# Mutational analysis of a nanobody designed against a LexA DNA-binding domain protein

The starting design was a 121-residue nanobody, modelled against a largely helical surface of a LexA repressor DNA-binding domain-containing protein from Hyphomicrobiales.

Target sequence: MTGGLTHQQADTLRFIQAFITESGGAGPSYDEIKDALGLASKSGVNRLLKALEERGRIRRLPHRARAIEIIRGV

Starting nanobody: QVQLQESGGGLVQAGGSLRLSCAASGRTSGIFAMGWYRQAPGKERELVATILSDGSIIYADSVRGRFTIARDNAKNTVYLQMNSLNPEDTAVYYCNAWKRGSSSNGASHYWGQGTQVTVSS

Here is the predicted structure of the unmutated complex.
């Protein structure tokens, strides 16, 4: 189920999806992702999100809080 | 609003097992993730395991294959079975829960008081 993702990348994606579903569409903040994954810093979060974005699994809107979206396959 | 009560910590020899429990009480509707974090003296708190409302499970790589998380939804209780313990697992283990908020406010998360796990060599 990793689909070419590391375990940490796959876990990040699963958390984001669950958060968006339960929040009614809003994505988690970087701090919320950091806390959920147990990461030491937001730079680690950004690296994970960049990897997911490069693999076409998420989209991020610059300058907007909670602007992480899951890209669903067609 | 949500209270989390951990139990099951203690002292165990290396190679041994422990089972932690965490019961959620209070306003528990909307909880969508429950799990465990740990903090050793002088270290940052780190994820151990989380179970999500869709049944998917997140494990830290350091515990994968040794620890198992399970949830009893009827009791709002999560369990952590810890096998093949080693001294590096020594830490205070905290239960954590994420509860949905309003759509624009994201979610809230709650922590238990922690339970000490000590693994002697």
């Amino acid at each position: 189920m990793t689909g070419g993702l590391t375990h940490q990348q796959a876990d990040t994606l699963r958390f984001i999806q669950a958060f968006i579903t339960e929040s009614g569409g809003a994505g988690p903040s970087y701090d919320e992702i950091k806390d959920a994954l147990g990461l030491a810093s937001k730079s680690g979060v950004n690296r994970l999100l960049k990897a997911l974005e490069e693999r076409g699994r998420i989209r991020r809107l610059p300058h907007r809080a909670r602007a992480i979206e899951i890209i669903r396959g067609v | 609003q949500v209270q989390l009560q951990e139990s099951g910590g203690g002292l165990v020899q290396a190679g041994g097992s422990l089972r932690l429990s965490c019961a959620a009480s209070g306003r528990t509707s909307g909880i969508f993730a429950m799990g465990w974090y740990r903090q050793a003296p002088g270290k940052e708190r780190e994820l151990v395991a989380t179970i999500l409302s869709d049944g998917s499970i997140i494990y830290a790589d350091s515990v994968r294959g040794r620890f198992t998380i399970a949830r009893d939804n009827a009791k709002n209780t999560v369990y952590l079975q810890m096998n093949s313990l080693n001294p590096e697992d020594t830490a205070v283990y905290y239960c954590n829960a994420w509860k949905r908020g309003s759509s624009s406010n994201g979610a809230s998360h709650y922590w238990g008081q922690g339970t000490q796990v000590t693994v002697s060599s």

Residues are numbered sequentially along each chain, not by an antibody scheme. In CDR1, F32 rested on target A18, F19 and E22. In CDR2, L52 met target R14 and A18, and I58 met D11. CDR3 placed W98 against target F15, E32, D35 and A36, and R100 in a salt bridge with E22. Framework residues Y37, L47 and R64 extended the interface.

All structures and outcomes were computed by structure prediction, and none was measured in a laboratory.

## 1. F32V and S56E

Binder F32 lay against target A18, F19 and E22, while S56 grazed R14. With both replaced, predicted binding was weaker, and the starting design remained the incumbent. No reliable pose emerged, so contacts could not explain the loss.

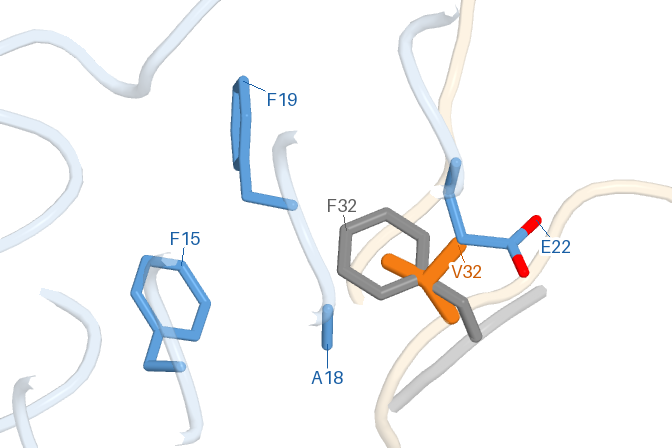
F32V overlaid on the earlier pose, with the old side chain gray, the new one orange, and target F15, A18, F19 and E22 blue. Each close-up shows one of several predicted models, with close polar atoms joined by dashes; only those that persist from model to model count as bonds in the text.

## 2. S103N

S103, in CDR3, had no persistent contact with the target. The mutation was predicted to be neutral and was not kept. Asparagine found no steady partner either, which probably explains the indifference.

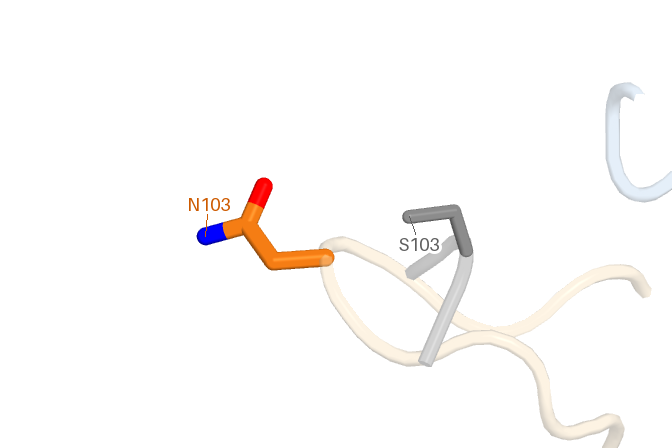
S103N, with the old binder overlaid on the new pose and no target residue close enough to draw.

## 3. L52F and H109S

Binder L52 touched target R14 and A18, and H109 touched D35. The variant was predicted to bind more tightly and became the incumbent.

F52 retained leucine's partners and added target F15, whereas S109 made no lasting contact. Binder S56 settled against target R14, and binder R64 lost its salt bridge to D11. Packing between aromatic rings may have helped, although this variant did not separate the two mutations.

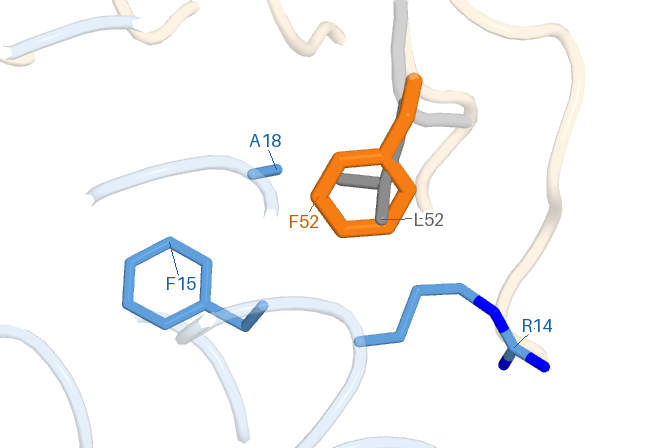
L52F beside target R14, F15 and A18.

## 4. F52V and I57L

In CDR2, F52 covered target R14, F15 and A18, while I57 only brushed R14. Predicted affinity was lower, and the pair was discarded. The variant could not be placed with confidence, leaving the loss of the ring a plausible but unproven cause.

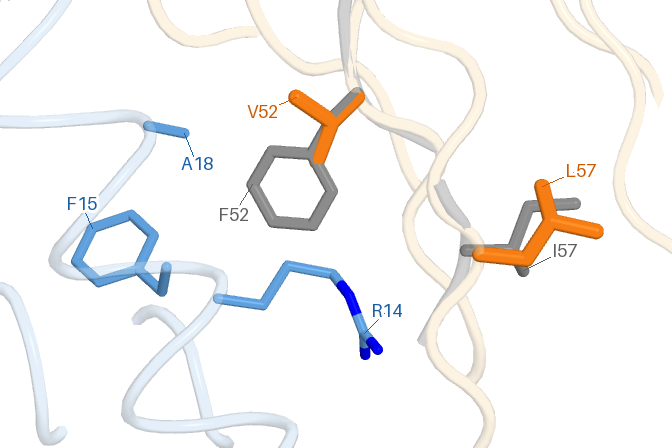
F52V and I57L overlaid on the earlier pose, with target R14, F15 and A18.

## 5. F32W

Binder F32 still sat on target A18, F19 and E22. With tryptophan there, predicted binding was far stronger, and this variant became the incumbent.

W32 kept those partners and also reached target F15, while binder S56 gained a hydrogen bond to target R14. The larger indole ring probably covered the nonpolar face of this helix more completely.

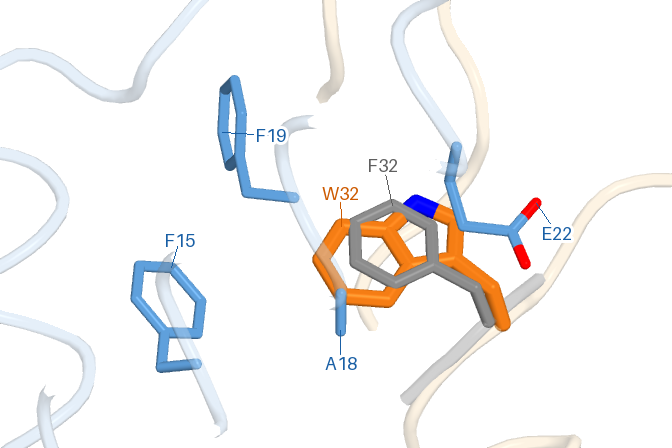
F32W beside target F15, A18, F19 and E22.

## 6. W32K and R100N

Binder W32 spanned target F15, A18, F19 and E22, and R100 formed a salt bridge with E22. The double mutant was expected to be a far weaker binder and was dropped. It had no dependable pose. Removing an aromatic surface and a charge pair could each have been costly, but their shares were unresolved.

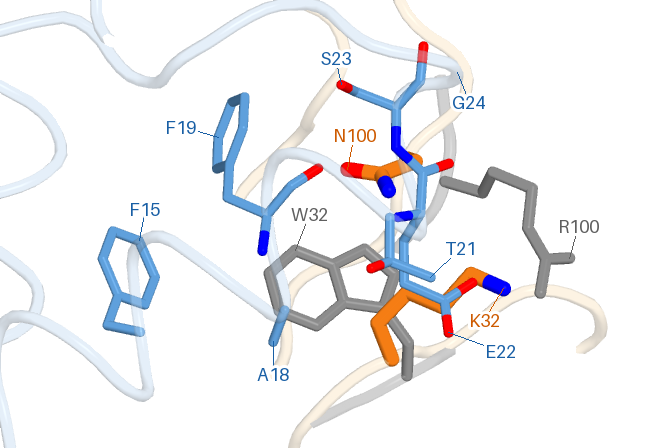
W32K and R100N overlaid on the earlier pose, with target residues including F15, A18, F19 and E22.

## 7. W32F and S53G

These mutations replaced binder W32, on the target patch from F15 to E22, and S53, which skimmed E22. Predicted affinity was much lower, so the incumbent stood.

F32 touched only target F19 and E22, and G53 had no steady partner. New contacts from binder W98 to target A36, and a backbone hydrogen bond between binder N105 and target R66, apparently did not offset the reduced coverage.

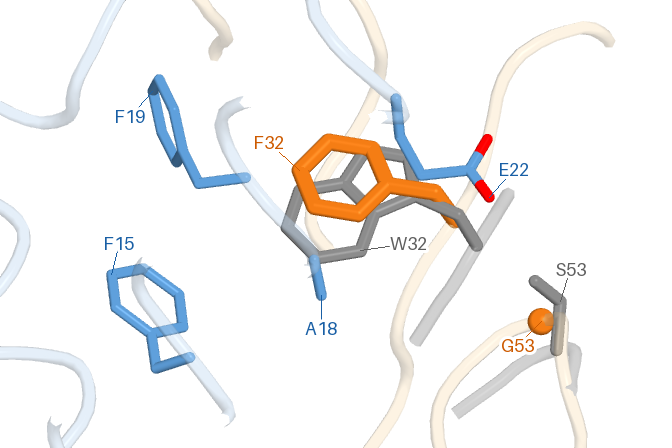
W32F and S53G with target F15, A18, F19 and E22.

## 8. W32F and S102D

Here the change at W32, with its target partners F15, A18, F19 and E22, accompanied one at binder S102, which had no stable contact. The combination was predicted to be strongly deleterious and was rejected. F32 missed target F15, while D102 stayed unengaged. This suggested the smaller ring as the cause, without excluding an effect of the added charge.

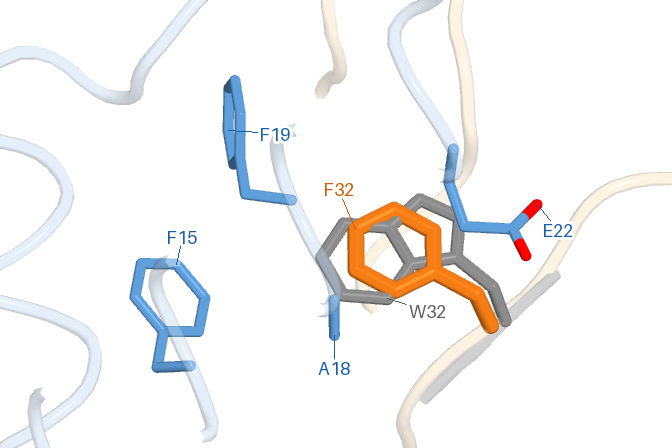
W32F beside target F15, A18, F19 and E22.

## 9. I58Y and Y59H

Binder I58 lay against target D11 and R14, and Y59 made marginal contact with D11. The variant was predicted to bind far more weakly and was set aside.

Y58 retained only D11, H59 remained marginal, and binder S56 lost its packing against target R14. The bulkier tyrosine may have disturbed the fit around R14, though neither mutation was tested alone.

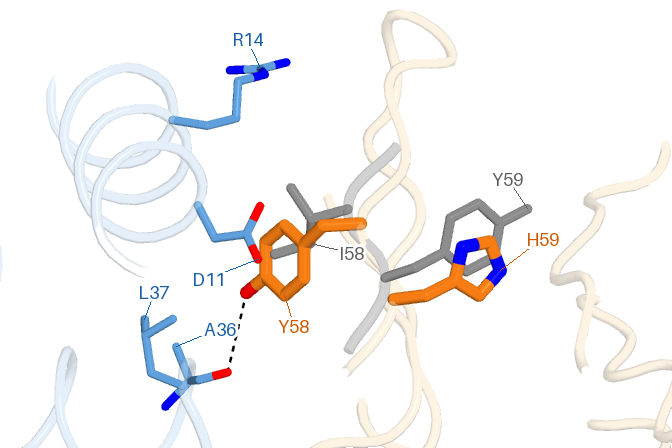
I58Y and Y59H with target D11, R14, A36 and L37.

## 10. F52L

Binder F52, touching target R14, F15 and A18, was returned to leucine. Predicted binding was weaker, and phenylalanine was retained.

L52 did not reach F15, and binder S56 lost its hold on R14. Gains elsewhere, including a hydrogen bond from binder S53 to target E22 and a salt bridge from binder R64 to target D11, did not compensate. This single reversion supported a contribution from the ring in variant 3.

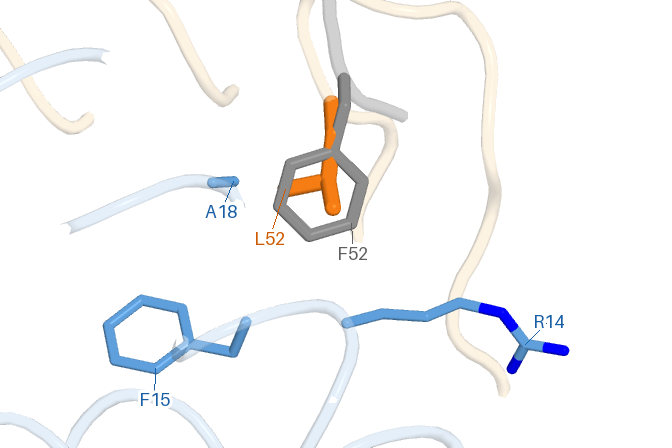
F52L beside target R14, F15 and A18.

## 11. W32F and N105P

Binder W32 contacted target F15, A18, F19 and E22, whereas N105 had no regular partner. Predicted affinity was lower, and the incumbent was unchanged.

F32 again lost F15, and binder S56 lost its hydrogen bond to target R14. P105 lightly touched target S23 and A26. Proline may have softened the loss relative to variants 7 and 8 by restraining CDR3, but these contacts did not establish that.

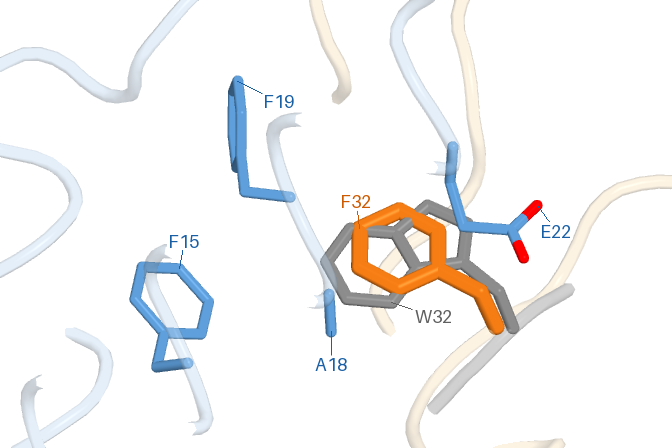
W32F with target F15, A18, F19 and E22.

## 12. W98L

In the incumbent, W98 of CDR3 rested on target F15, F19 and E32. Leucine was predicted to be strongly deleterious and was not adopted. L98 kept only F15, and the hydrogen bond from binder S56 to target R14 disappeared. Leucine was probably too small to span the same surface.

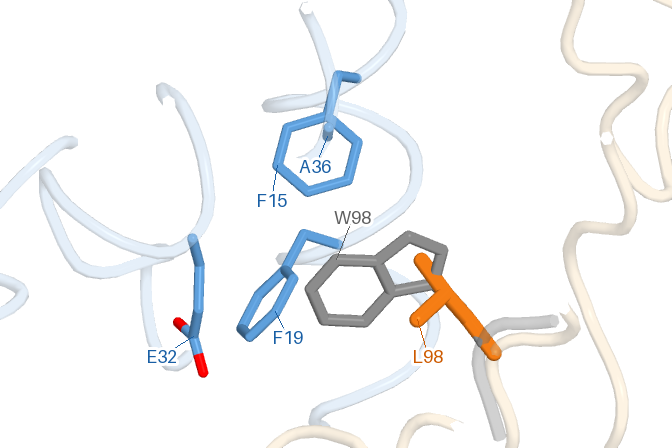
W98L beside target F15, F19, E32 and A36.

## 13. F52I

Isoleucine replaced the binder ring that covered target R14, F15 and A18. The result was expected to be a weaker binder, so F52 stayed. I52 touched only A18, and binder S56 again disengaged from R14. As with leucine, hydrophobicity without the ring's reach appeared insufficient.

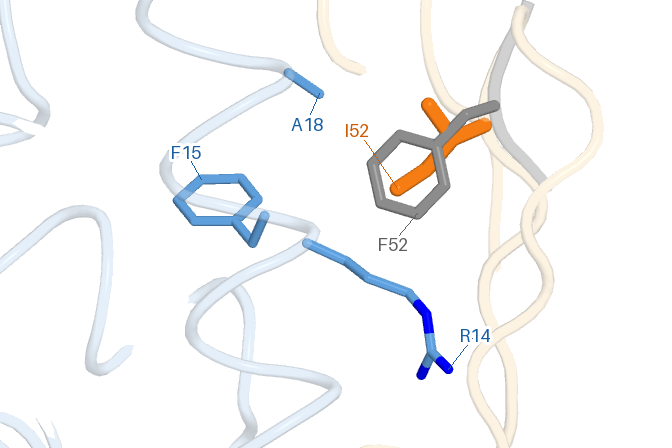
F52I beside target R14, F15 and A18.

## 14. K99R and S108T

Neither K99 nor S108, both in CDR3, engaged the target consistently. Predicted affinity was essentially unchanged, and the pair was not carried forward. Both conservative replacements likewise lacked steady contacts, consistent with a minor role in recognition.

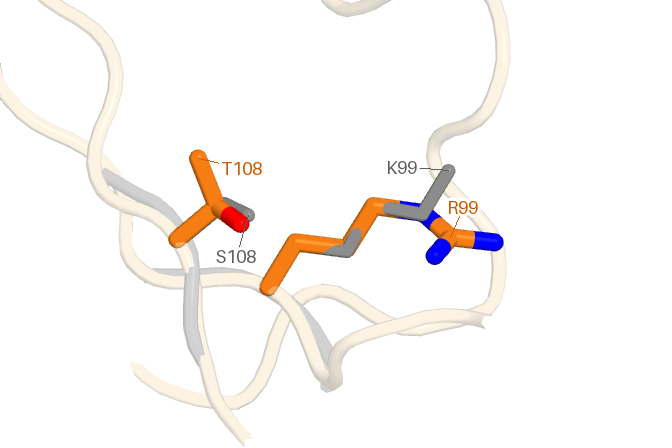
K99R and S108T, with no target residue near enough to draw.

## 15. Y59G and K99R

Binder Y59 grazed target D11, while K99 had no lasting contact. Predicted binding was stronger, making this variant the incumbent.

G59 formed a backbone hydrogen bond with D11, and R99 remained unengaged. Framework E44 came to rest on target A40, while binder S56 lost its packing on R14. Glycine's small size and flexibility may have let the backbone approach D11. The neutral result with K99R in variant 14 fitted this reading, although Y59G was never tested alone.

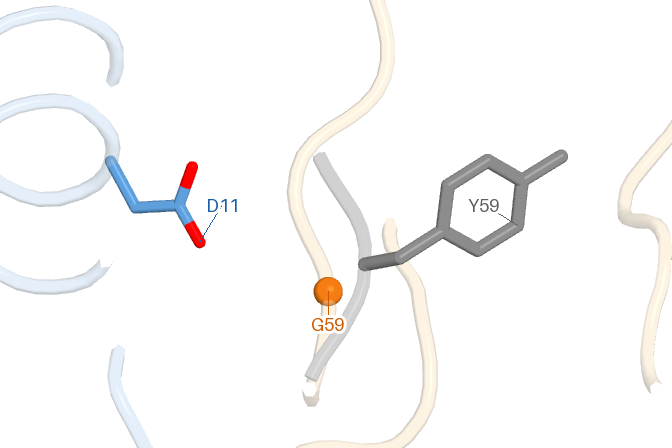
Y59G beside target D11.

## 16. W98M

Binder W98, still against target F15, F19 and E32, was changed to methionine. The variant was predicted to bind more weakly and was discarded.

M98 held only F15. Binder R64 gained a hydrogen bond to target H7, but binder D54 and S56 lost their polar links to R14, and E44 left A40. Like leucine, methionine seemed unable to replace the broad indole surface.

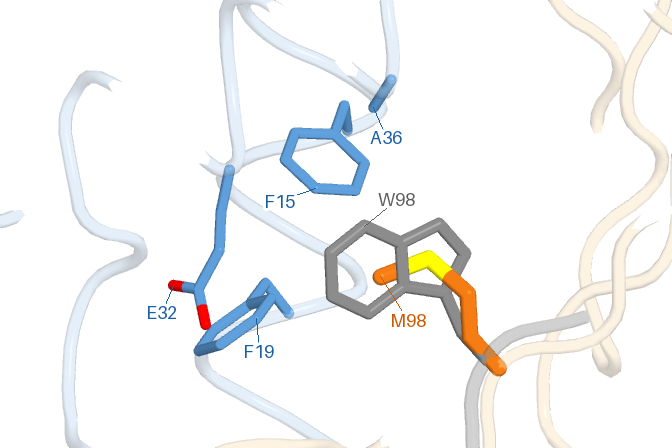
W98M beside target F15, F19, E32 and A36.

## The final design and the target's preferences

Variant 15 was the best design overall. It carried F32W, L52F, Y59G, K99R and H109S, and had a confidently modelled interface and far higher predicted affinity than the start.

Final nanobody: QVQLQESGGGLVQAGGSLRLSCAASGRTSGIWAMGWYRQAPGKERELVATIFSDGSIIGADSVRGRFTIARDNAKNTVYLQMNSLNPEDTAVYYCNAWRRGSSSNGASSYWGQGTQVTVSS

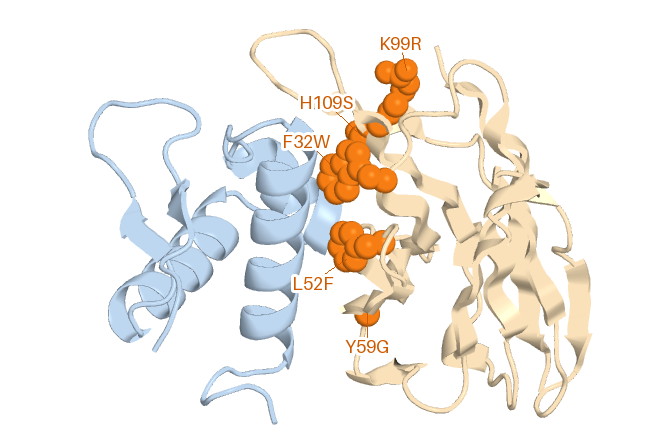
The final complex, with the target pale blue, the binder pale orange, and side chains differing from the start shown as orange spheres.

The predictions favored large aromatic side chains converging on target F15 and neighboring A18 and F19: tryptophan at binder positions 32 and 98, and phenylalanine at 52. Single mutations supported each choice, and every variant with a smaller residue at one of these sites lost predicted affinity against its incumbent.

Around this core, the favored design paired binder D54 and S56 with target R14, R100 with target E22, and I58 and the G59 backbone with target D11, although their individual contributions were not isolated. Conservative changes at the unengaged CDR3 positions 99, 103 and 108 appeared to matter little. The predictions argued chiefly against shrinking the aromatic core and, more tentatively, against adding bulk at position 58 or removing the positive charge at 100.